FliS is a bacterial chaperone that escorts flagellin for secretion, and the target here came from Gammaproteobacteria. The site was a largely helical surface, with hydrophobic side chains interspersed among polar and charged ones.

Target sequence: MYQSGASQYQKVNVTSEVLDADPHRLIQLLMEAALTRMAQAKGAIQRKDMQEKASLLGRVNEIIQTLKSSLDHTQGGELAGNLDRLYDYMIRRILEASGQNSTDMIDEVMGLMLEVKTGWDGIRQEYLESVHGTRPETDESASGRLSSSVSA

Starting binder, a 65-residue miniprotein with three helices: MPDFSDLETKEERKKYAKFFAEIAGKSENEEEKRESFKEFLKAVKLDLTEKEYRKAARLILGEDD

A model of the two together, with the target as the first chain:
Amino acid sequence: MYQSGASQYQKVNVTSEVLDADPHRLIQLLMEAALTRMAQAKGAIQRKDMQEKASLLGRVNEIIQTLKSSLDHTQGGELAGNLDRLYDYMIRRILEASGQNSTDMIDEVMGLMLEVKTGWDGIRQEYLESVHGTRPETDESASGRLSSSVSA
Amino acid sequence: MPDFSDLETKEERKKYAKFFAEIAGKSENEEEKRESFKEFLKAVKLDLTEKEYRKAARLILGEDD
């Protein structure tokens, strides 16, 4: 019961952040949503709630398909191709996890997603410099959304 | 799936994902580090249409069409 209230509260906060997200942040939010739904799917498997498991894992695969569709093979070359193949593996593995009710397979995909997300998170500053031409000069810890927007 | 038989083992898949995570920090100098980061940025389309934005938002929020 208590989880229903927390879920509704989280939804309100995520809605506000999504409406203001730049493209780099939007990809971060997609990866976070996939990780969250995979964690929830493990719980659903443990409770034997197969309808909720299937709904959650279906959503995970929709997210991964969206990440795959966001790849720029012309500009991204070999890196984009390698990510494409990794995303294809993740989609296949999530289908297997759903069919076998395997939390271990979900853990595997969560680990892979976390590694990709770590790399994506690590280039936030480079992204901000690319849209502003230089790194913002102010104290970044307190003003993350403040003036870094595209303009701005 | 293409002929990525090496991606069939858990160890190879883990290694591959860690390689992508290390793109952000693998370089030993700032110029190479910036170039590695730019390669990752080039790999993702960042000019979203309204339709693409709405699809991503729907997926993040958990709503169906």
């Amino acid at each position: 019961m208590y989880q229903s209230g927390a879920s509704q509260y989280q939804k309100v906060n995520v809605t506000s952040e999504v409406l203001d997200a730049d493209p780099h942040r939007l990809i971060q939010l997609l990866m976070e949503a996939a990780l969250t739904r995979m964690a929830q799917a493990k719980g659903a498997i443990q409770r034997k709630d197969m309808q909720e498991k299937a709904s959650l894992l279906g959503r995970v695969n929709e997210i991964i398909q969206t990440l795959k569709s966001s790849l720029d093979h012309t500009q991204g070359g070999e890196l984009a191709g390698n990510l494409d193949r990794l995303y294809d593996y993740m989609i296949r593995r999530i289908l297997e996890a759903s069919g076998q009710n395997s939390t271990d397979m979900i853990d595997e995909v969560m680990g892979l997603m976390l590694e990709v997300k770590t790399g994506w998170d690590g280039i936030r500053q480079e992204y901000l410099e690319s849209v502003h031409g230089t790194r913002p000069e102010t104290d970044e810890s307190a003003s993350g959304r403040l003036s870094s927007s595209v303009s701005a | 799936m293409p002929d990525f038989s090496d991606l069939e083992t858990k160890e190879e898949r883990k290694k591959y994902a860690k390689f992508f995570a290390e793109i952000a920090g693998k370089s030993e100098n700032e110029e190479e580090k910036r170039e590695s980061f730019k390669e990752f940025l080039k790999a993702v389309k960042l000019d979203l249409t309204e339709k693409e934005y709405r699809k991503a938002a729907r997926l993040i929020l958990g709503e169906d069409d």

All structures and binding effects described here were computed rather than measured. Each mutant was compared with the parent sequence, meaning the best design up to that point. Edited residues belong to the binder, and the partners they touch belong to FliS.

The first mutant was A43L/E63D. Ala43, in helix 2, lay against Leu79 and Ala80 and shared a backbone hydrogen bond with Asp72, while the backbone of loop residue Glu63 bonded to Arg59. The modelled interaction got weaker. The mutant could not be placed reliably, so its contacts offered no explanation, although leucine may have crowded a close backbone approach.

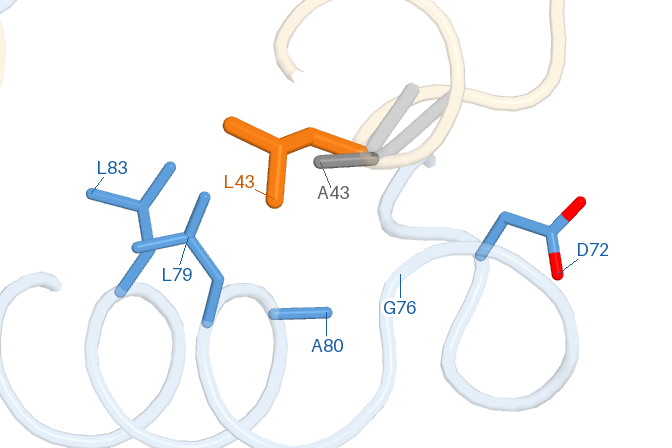
A43L near FliS Asp72, Leu79 and Ala80, with the old side chain gray, the new one orange and target residues blue. Only one of the repeated predictions is pictured each time, with dashes for its possible hydrogen bonds; the text follows the consensus of the predictions, so the two can differ.

F37R/E39R altered helix 2, where Phe37 rested on Ile123 and Glu39 only grazed Leu79. This pair strengthened the modelled interaction and entered the parent sequence. Arg37 kept the Ile123 contact and added a salt bridge to Glu126, while Arg39 remained peripheral. Arginine's aliphatic stem and charged tip plausibly suited these neighboring hydrophobic and acidic partners, though neither edit was tested alone.

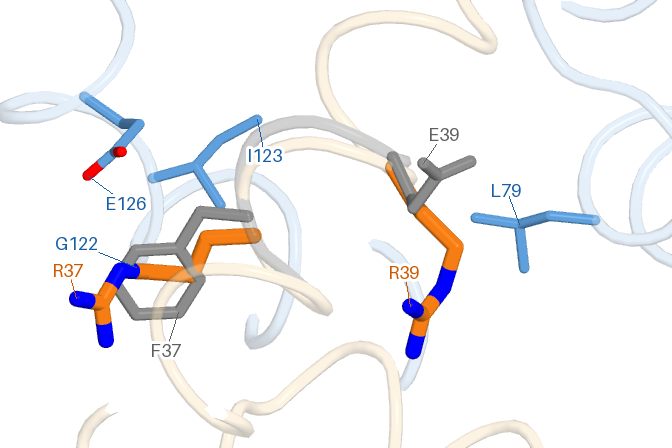
F37R/E39R with FliS Leu79, Ile123 and Glu126.

In helix 1, Y16M/F20I replaced Tyr16, which touched Leu86, and Phe20, which touched Leu86, Leu112, Glu115 and Val116. The modelled interaction became stronger, and both edits were kept. Met16 still met Leu86, and Ile20 retained just Leu86 and Glu115. The contacts did not explain the gain; perhaps slimmer side chains let the helix settle more comfortably.

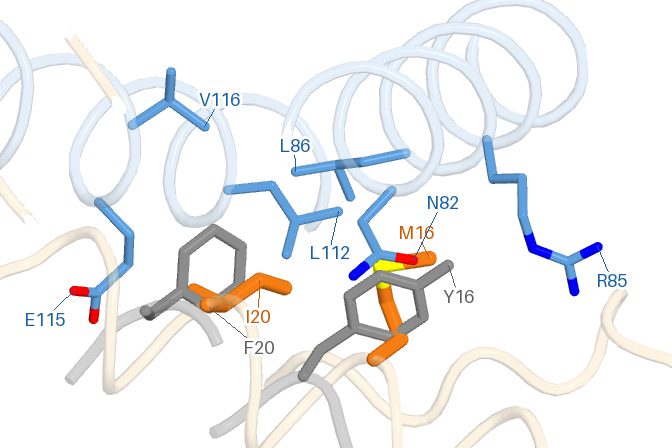
Y16M/F20I with FliS Leu86, Leu112, Glu115 and Val116.

A24P/A56M changed Ala24, a loop residue beside Glu115, and Ala56, which faced Leu26 and Leu30 from helix 3. A stronger modelled interaction made this mutant the parent sequence. Pro24 lay against Gly119 and Gly122, and Met56 extended its position's reach to Ile27 and Thr66. Proline may have fitted the flat glycine surface, and methionine may have filled hydrophobic space that alanine left empty.

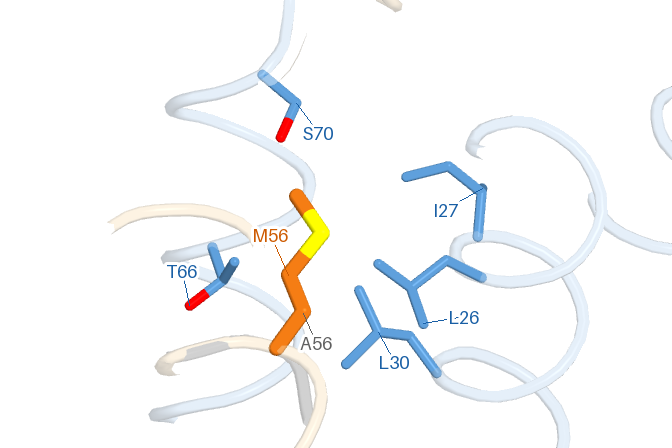
A56M among FliS Leu26, Ile27, Leu30 and Thr66.

F19I/L59I involved Phe19 in helix 1, which skimmed Leu79, and Leu59 in helix 3, which contacted Leu30, Glu62, Ile63 and Thr66. The modelled interaction weakened, and the edits were dropped. Ile19 reached Asn82 and Leu86, and Ile59 kept leucine's partners, so these contacts gave no clear cause. Branching close to the backbone makes isoleucine less favorable in helices than leucine, which may have contributed.

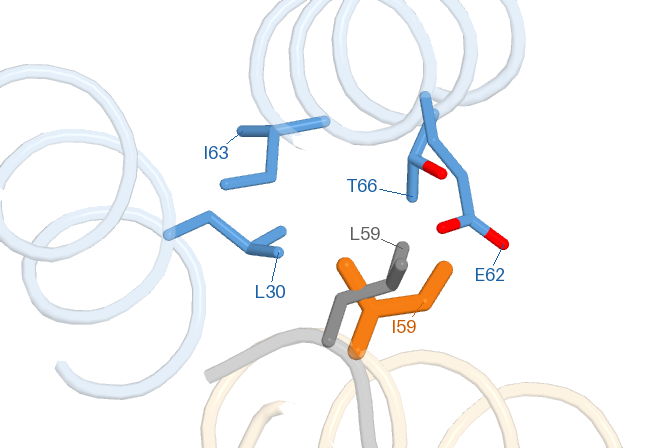
L59I with FliS Leu30, Glu62, Ile63 and Thr66.

M16Y/I20F restored the original aromatics. In the parent sequence, Met16 now touched Asn82, and Ile20 sat against Leu83 and Val116. The modelled interaction got much weaker. Tyr16 merely brushed Arg85, Phe20 moved to Asn82, and the binder's Ala17 lost Glu115. Together, the rings seemed to dislodge helix 1, consistent with the earlier gain on removing them.

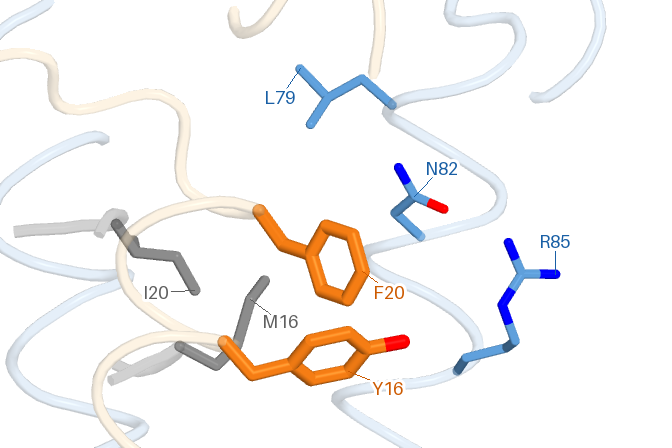
M16Y/I20F near FliS Leu79, Asn82 and Arg85, with the old binder overlaid on the new pose.

F19Y/K38G edited Phe19, at the fringe of Leu79, and Lys38, which leaned on Glu126 from helix 2. The modelled interaction was essentially unchanged, and the parent sequence stayed. Tyr19 found no lasting partner and Gly38 hardly reached Glu126, suggesting that neither original contact was essential.

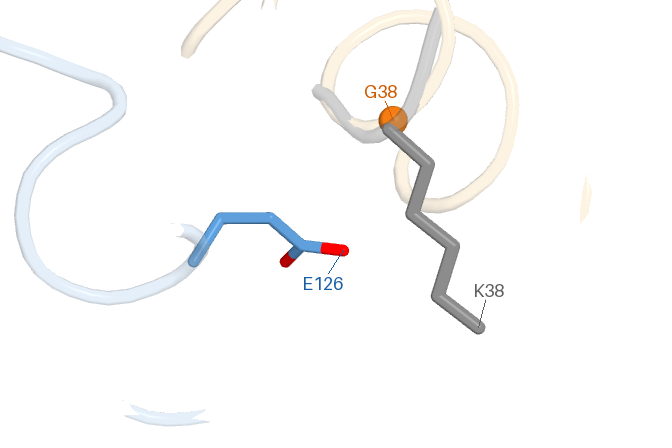
K38G beside FliS Glu126.

K55Q/D64N concerned Lys55 in helix 3 and Asp64 in the tail, which lightly touched Thr66 and Arg59, respectively. The modelled interaction held about level, so neither edit was retained. Gln55 stayed marginal, while Asn64 hydrogen-bonded to Arg59. Such a bond at an exposed edge competes with water and probably added little.

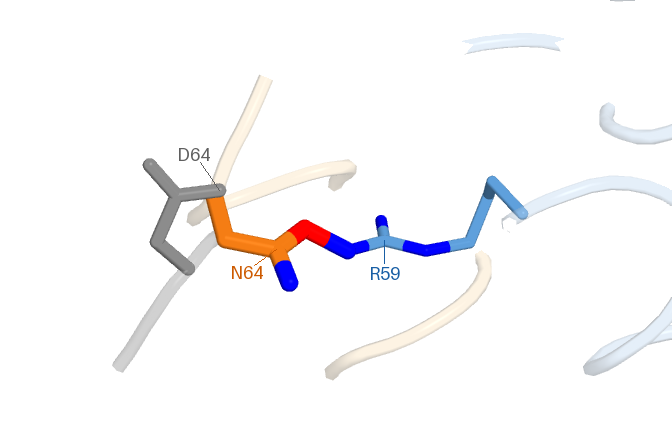
D64N beside FliS Arg59.

K38S/I60M changed Lys38, next to Glu126, and Ile60, which nestled among Val18, Leu26, Leu29 and Leu30 from helix 3. The result was a far weaker modelled interaction. Ser38 let go of the target, while Met60 kept isoleucine's partners, added Ala33 and made a backbone hydrogen bond to FliS Arg37. The contacts did not account for the loss. Since glycine had been tolerated at position 38, methionine's shape was the likelier, though unproven, cause.

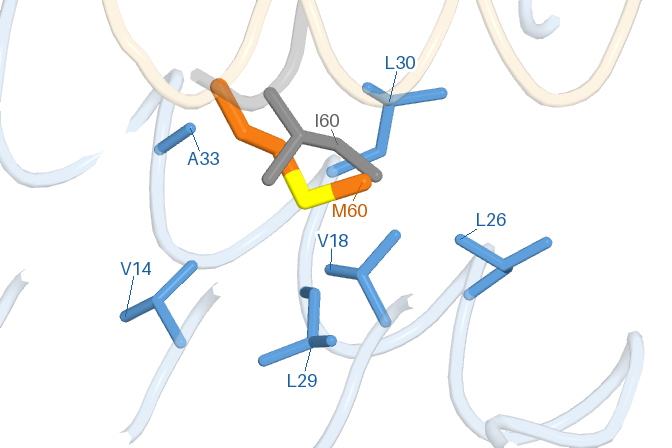
I60M among FliS Val18, Leu26, Leu29, Leu30 and Ala33.

R37Y/R39Q replaced Arg37, which lay on Ile123 and paired with Glu126, and Arg39, which grazed Leu79. The modelled interaction weakened sharply. Tyr37 touched the same partners and hydrogen-bonded to the Gly122 backbone, but could not form the salt bridge; Gln39 remained at the margin. The new hydrogen bond apparently did not make up for the lost charge.

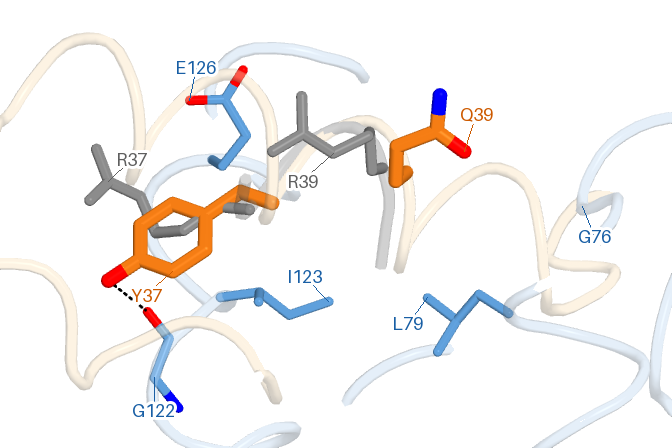
R37Y/R39Q with FliS Leu79, Gly122, Ile123 and Glu126.

L7W/R37H combined an edit at Leu7, a loop residue touching Asn82, Arg85 and Leu86, with another at Arg37, the partner of Ile123 and Glu126. The modelled interaction was much weaker. Trp7 retained only Asn82, and His37 touched both partners without a salt bridge. Phenylalanine, tyrosine and histidine at position 37 had all fared worse than arginine, which pointed to charge, although each comparison included a second edit.

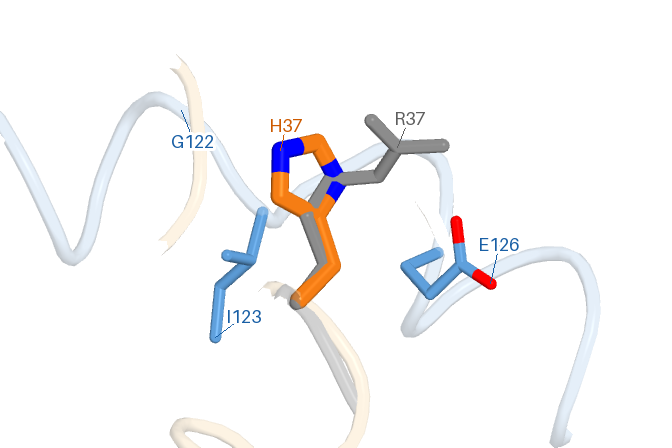
R37H with FliS Gly122, Ile123 and Glu126.

M16N/K55S changed Met16, against Asn82, and Lys55, just within reach of Thr66. This mutant had a weaker modelled interaction and was set aside. Asn16 shifted to Leu86, Ser55 had no stable contact, and the binder's Ala17 lost Leu112. A short, polar asparagine may have supported helix 1 less well than methionine.

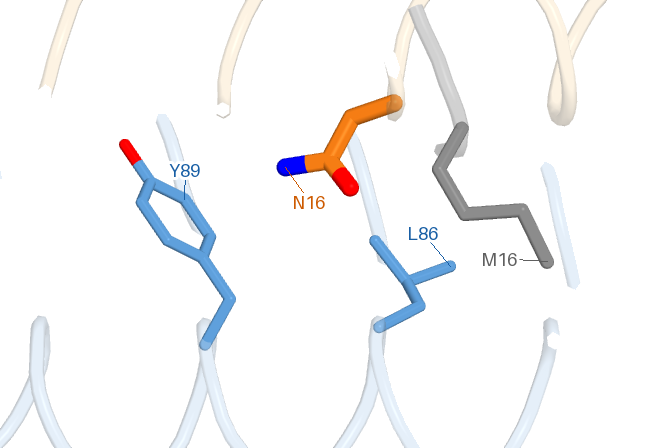
M16N near FliS Leu86 and Tyr89, with the old binder overlaid on the new pose.

A21P/P24G altered Ala21, which met Glu115 and Thr118 from helix 1, and Pro24, which covered Gly119 and Gly122. The modelled interaction got weaker. Pro21 lost its hold on the target, and Gly24 made only glancing contacts. Proline can distort a helix and glycine can loosen a loop, so either might have been responsible.

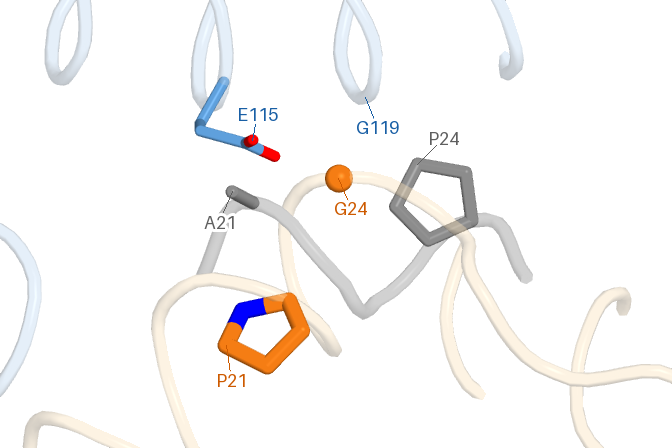
A21P/P24G near FliS Glu115 and Gly119, with the old binder overlaid on the new pose.

L59W/I60R changed neighbors in helix 3: Leu59 touched Leu30, Glu62, Ile63 and Thr66, and Ile60 touched Val18, Leu26, Leu29 and Leu30. The edits weakened the modelled interaction. Trp59 kept only Leu30 and Ile63, and Arg60 scarcely reached Leu29. A bulky ring and a charge probably matched this aliphatic patch poorly.

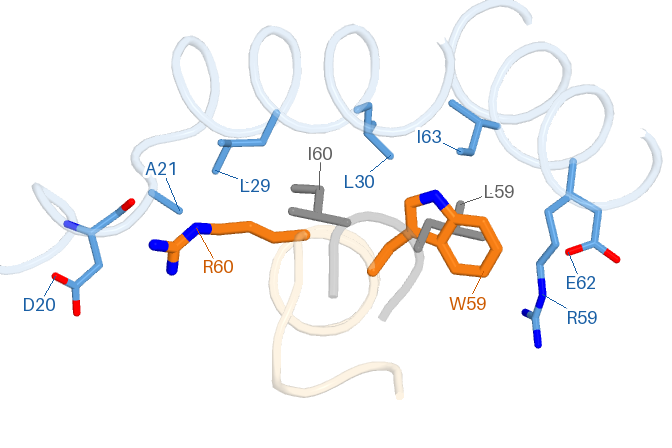
L59W/I60R with FliS Leu29, Leu30, Glu62 and Ile63.

E8D/G25T edited Glu8 and Gly25, loop residues with no persistent target contact. The modelled interaction grew stronger, and both edits joined the parent sequence. Neither new residue engaged FliS, but the binder's Arg13 gained a hydrogen bond to Tyr89 and a salt bridge to Glu108, and its Ile23 met Leu79. The effect was presumably indirect, perhaps through the positioning of helix 1. That salt bridge had also appeared in weaker mutants, so it was not a sufficient explanation.

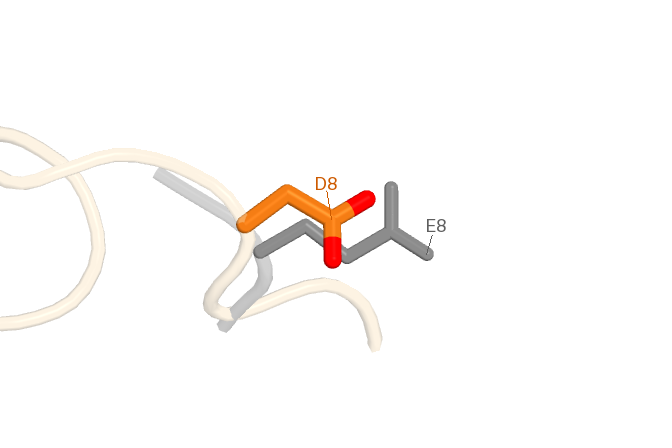
E8D, with no target residue close enough to be drawn.

F4Q/A17H replaced Phe4, a loop residue against Asn82, and Ala17, which faced Leu112 and Glu115 from helix 1. The modelled interaction became far weaker. Neither new residue held a contact, and the binder's Arg13 lost its hydrogen bond to Tyr89. Histidine may have been too large for alanine's place, though losing the phenylalanine could also have mattered.

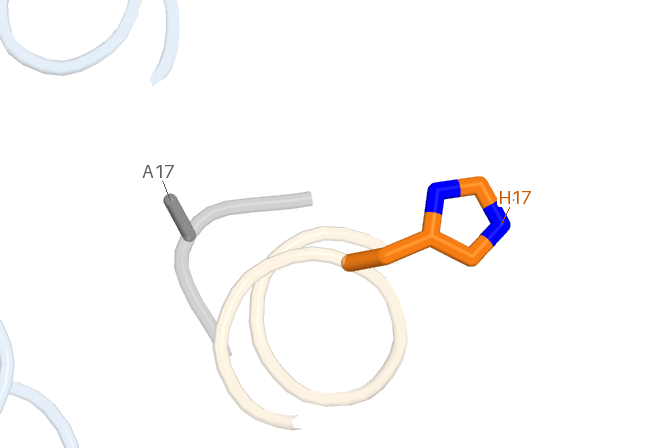
A17H, with the old binder overlaid on the new pose and no target residue near enough to draw.

The best design carried E8D/Y16M/F20I/A24P/G25T/F37R/E39R/A56M. Its interface was predicted with confidence, and its modelled interaction was far stronger than that of the starting binder.

Final sequence: MPDFSDLDTKEERKKMAKFIAEIPTKSENEEEKRESRKRFLKAVKLDLTEKEYRKMARLILGEDD

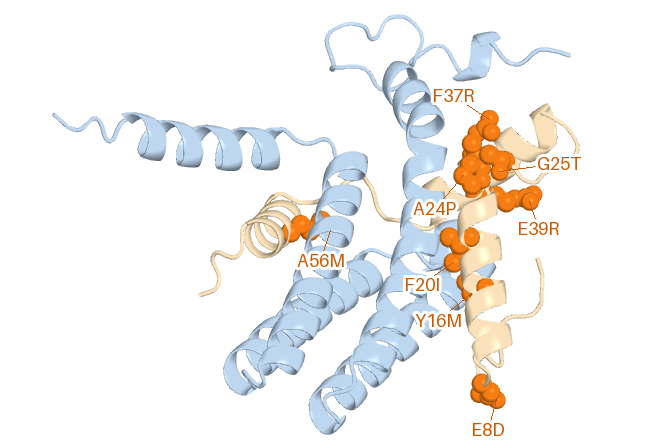
The final complex, with FliS pale blue, the binder pale orange and side chains that differ from the start as orange spheres.

Overall, the predictions favored well-fitted hydrophobic side chains flanked by complementary charges, although paired edits left individual contributions uncertain. Binder Met56, Leu59 and Ile60 covered the FliS patch around Leu26, Leu30 and Ile63. Binder Phe40, Leu41, Val44 and Leu46, never edited, covered the surface around Leu79, Trp120, Ile123 and Tyr127. Along helix 1, the predictions favored Met16 and Ile20 over aromatics, with small alanines at 17 and 21 and proline just beyond at 24. They also favored binder Arg37 opposite FliS Glu126, and the best design placed its Arg13 opposite Glu108. The changes to avoid, on these predictions, were added bulk at binder positions 7, 17 and 43, replacement of Leu59 or Ile60, loss of the charge at 37, and proline at 21.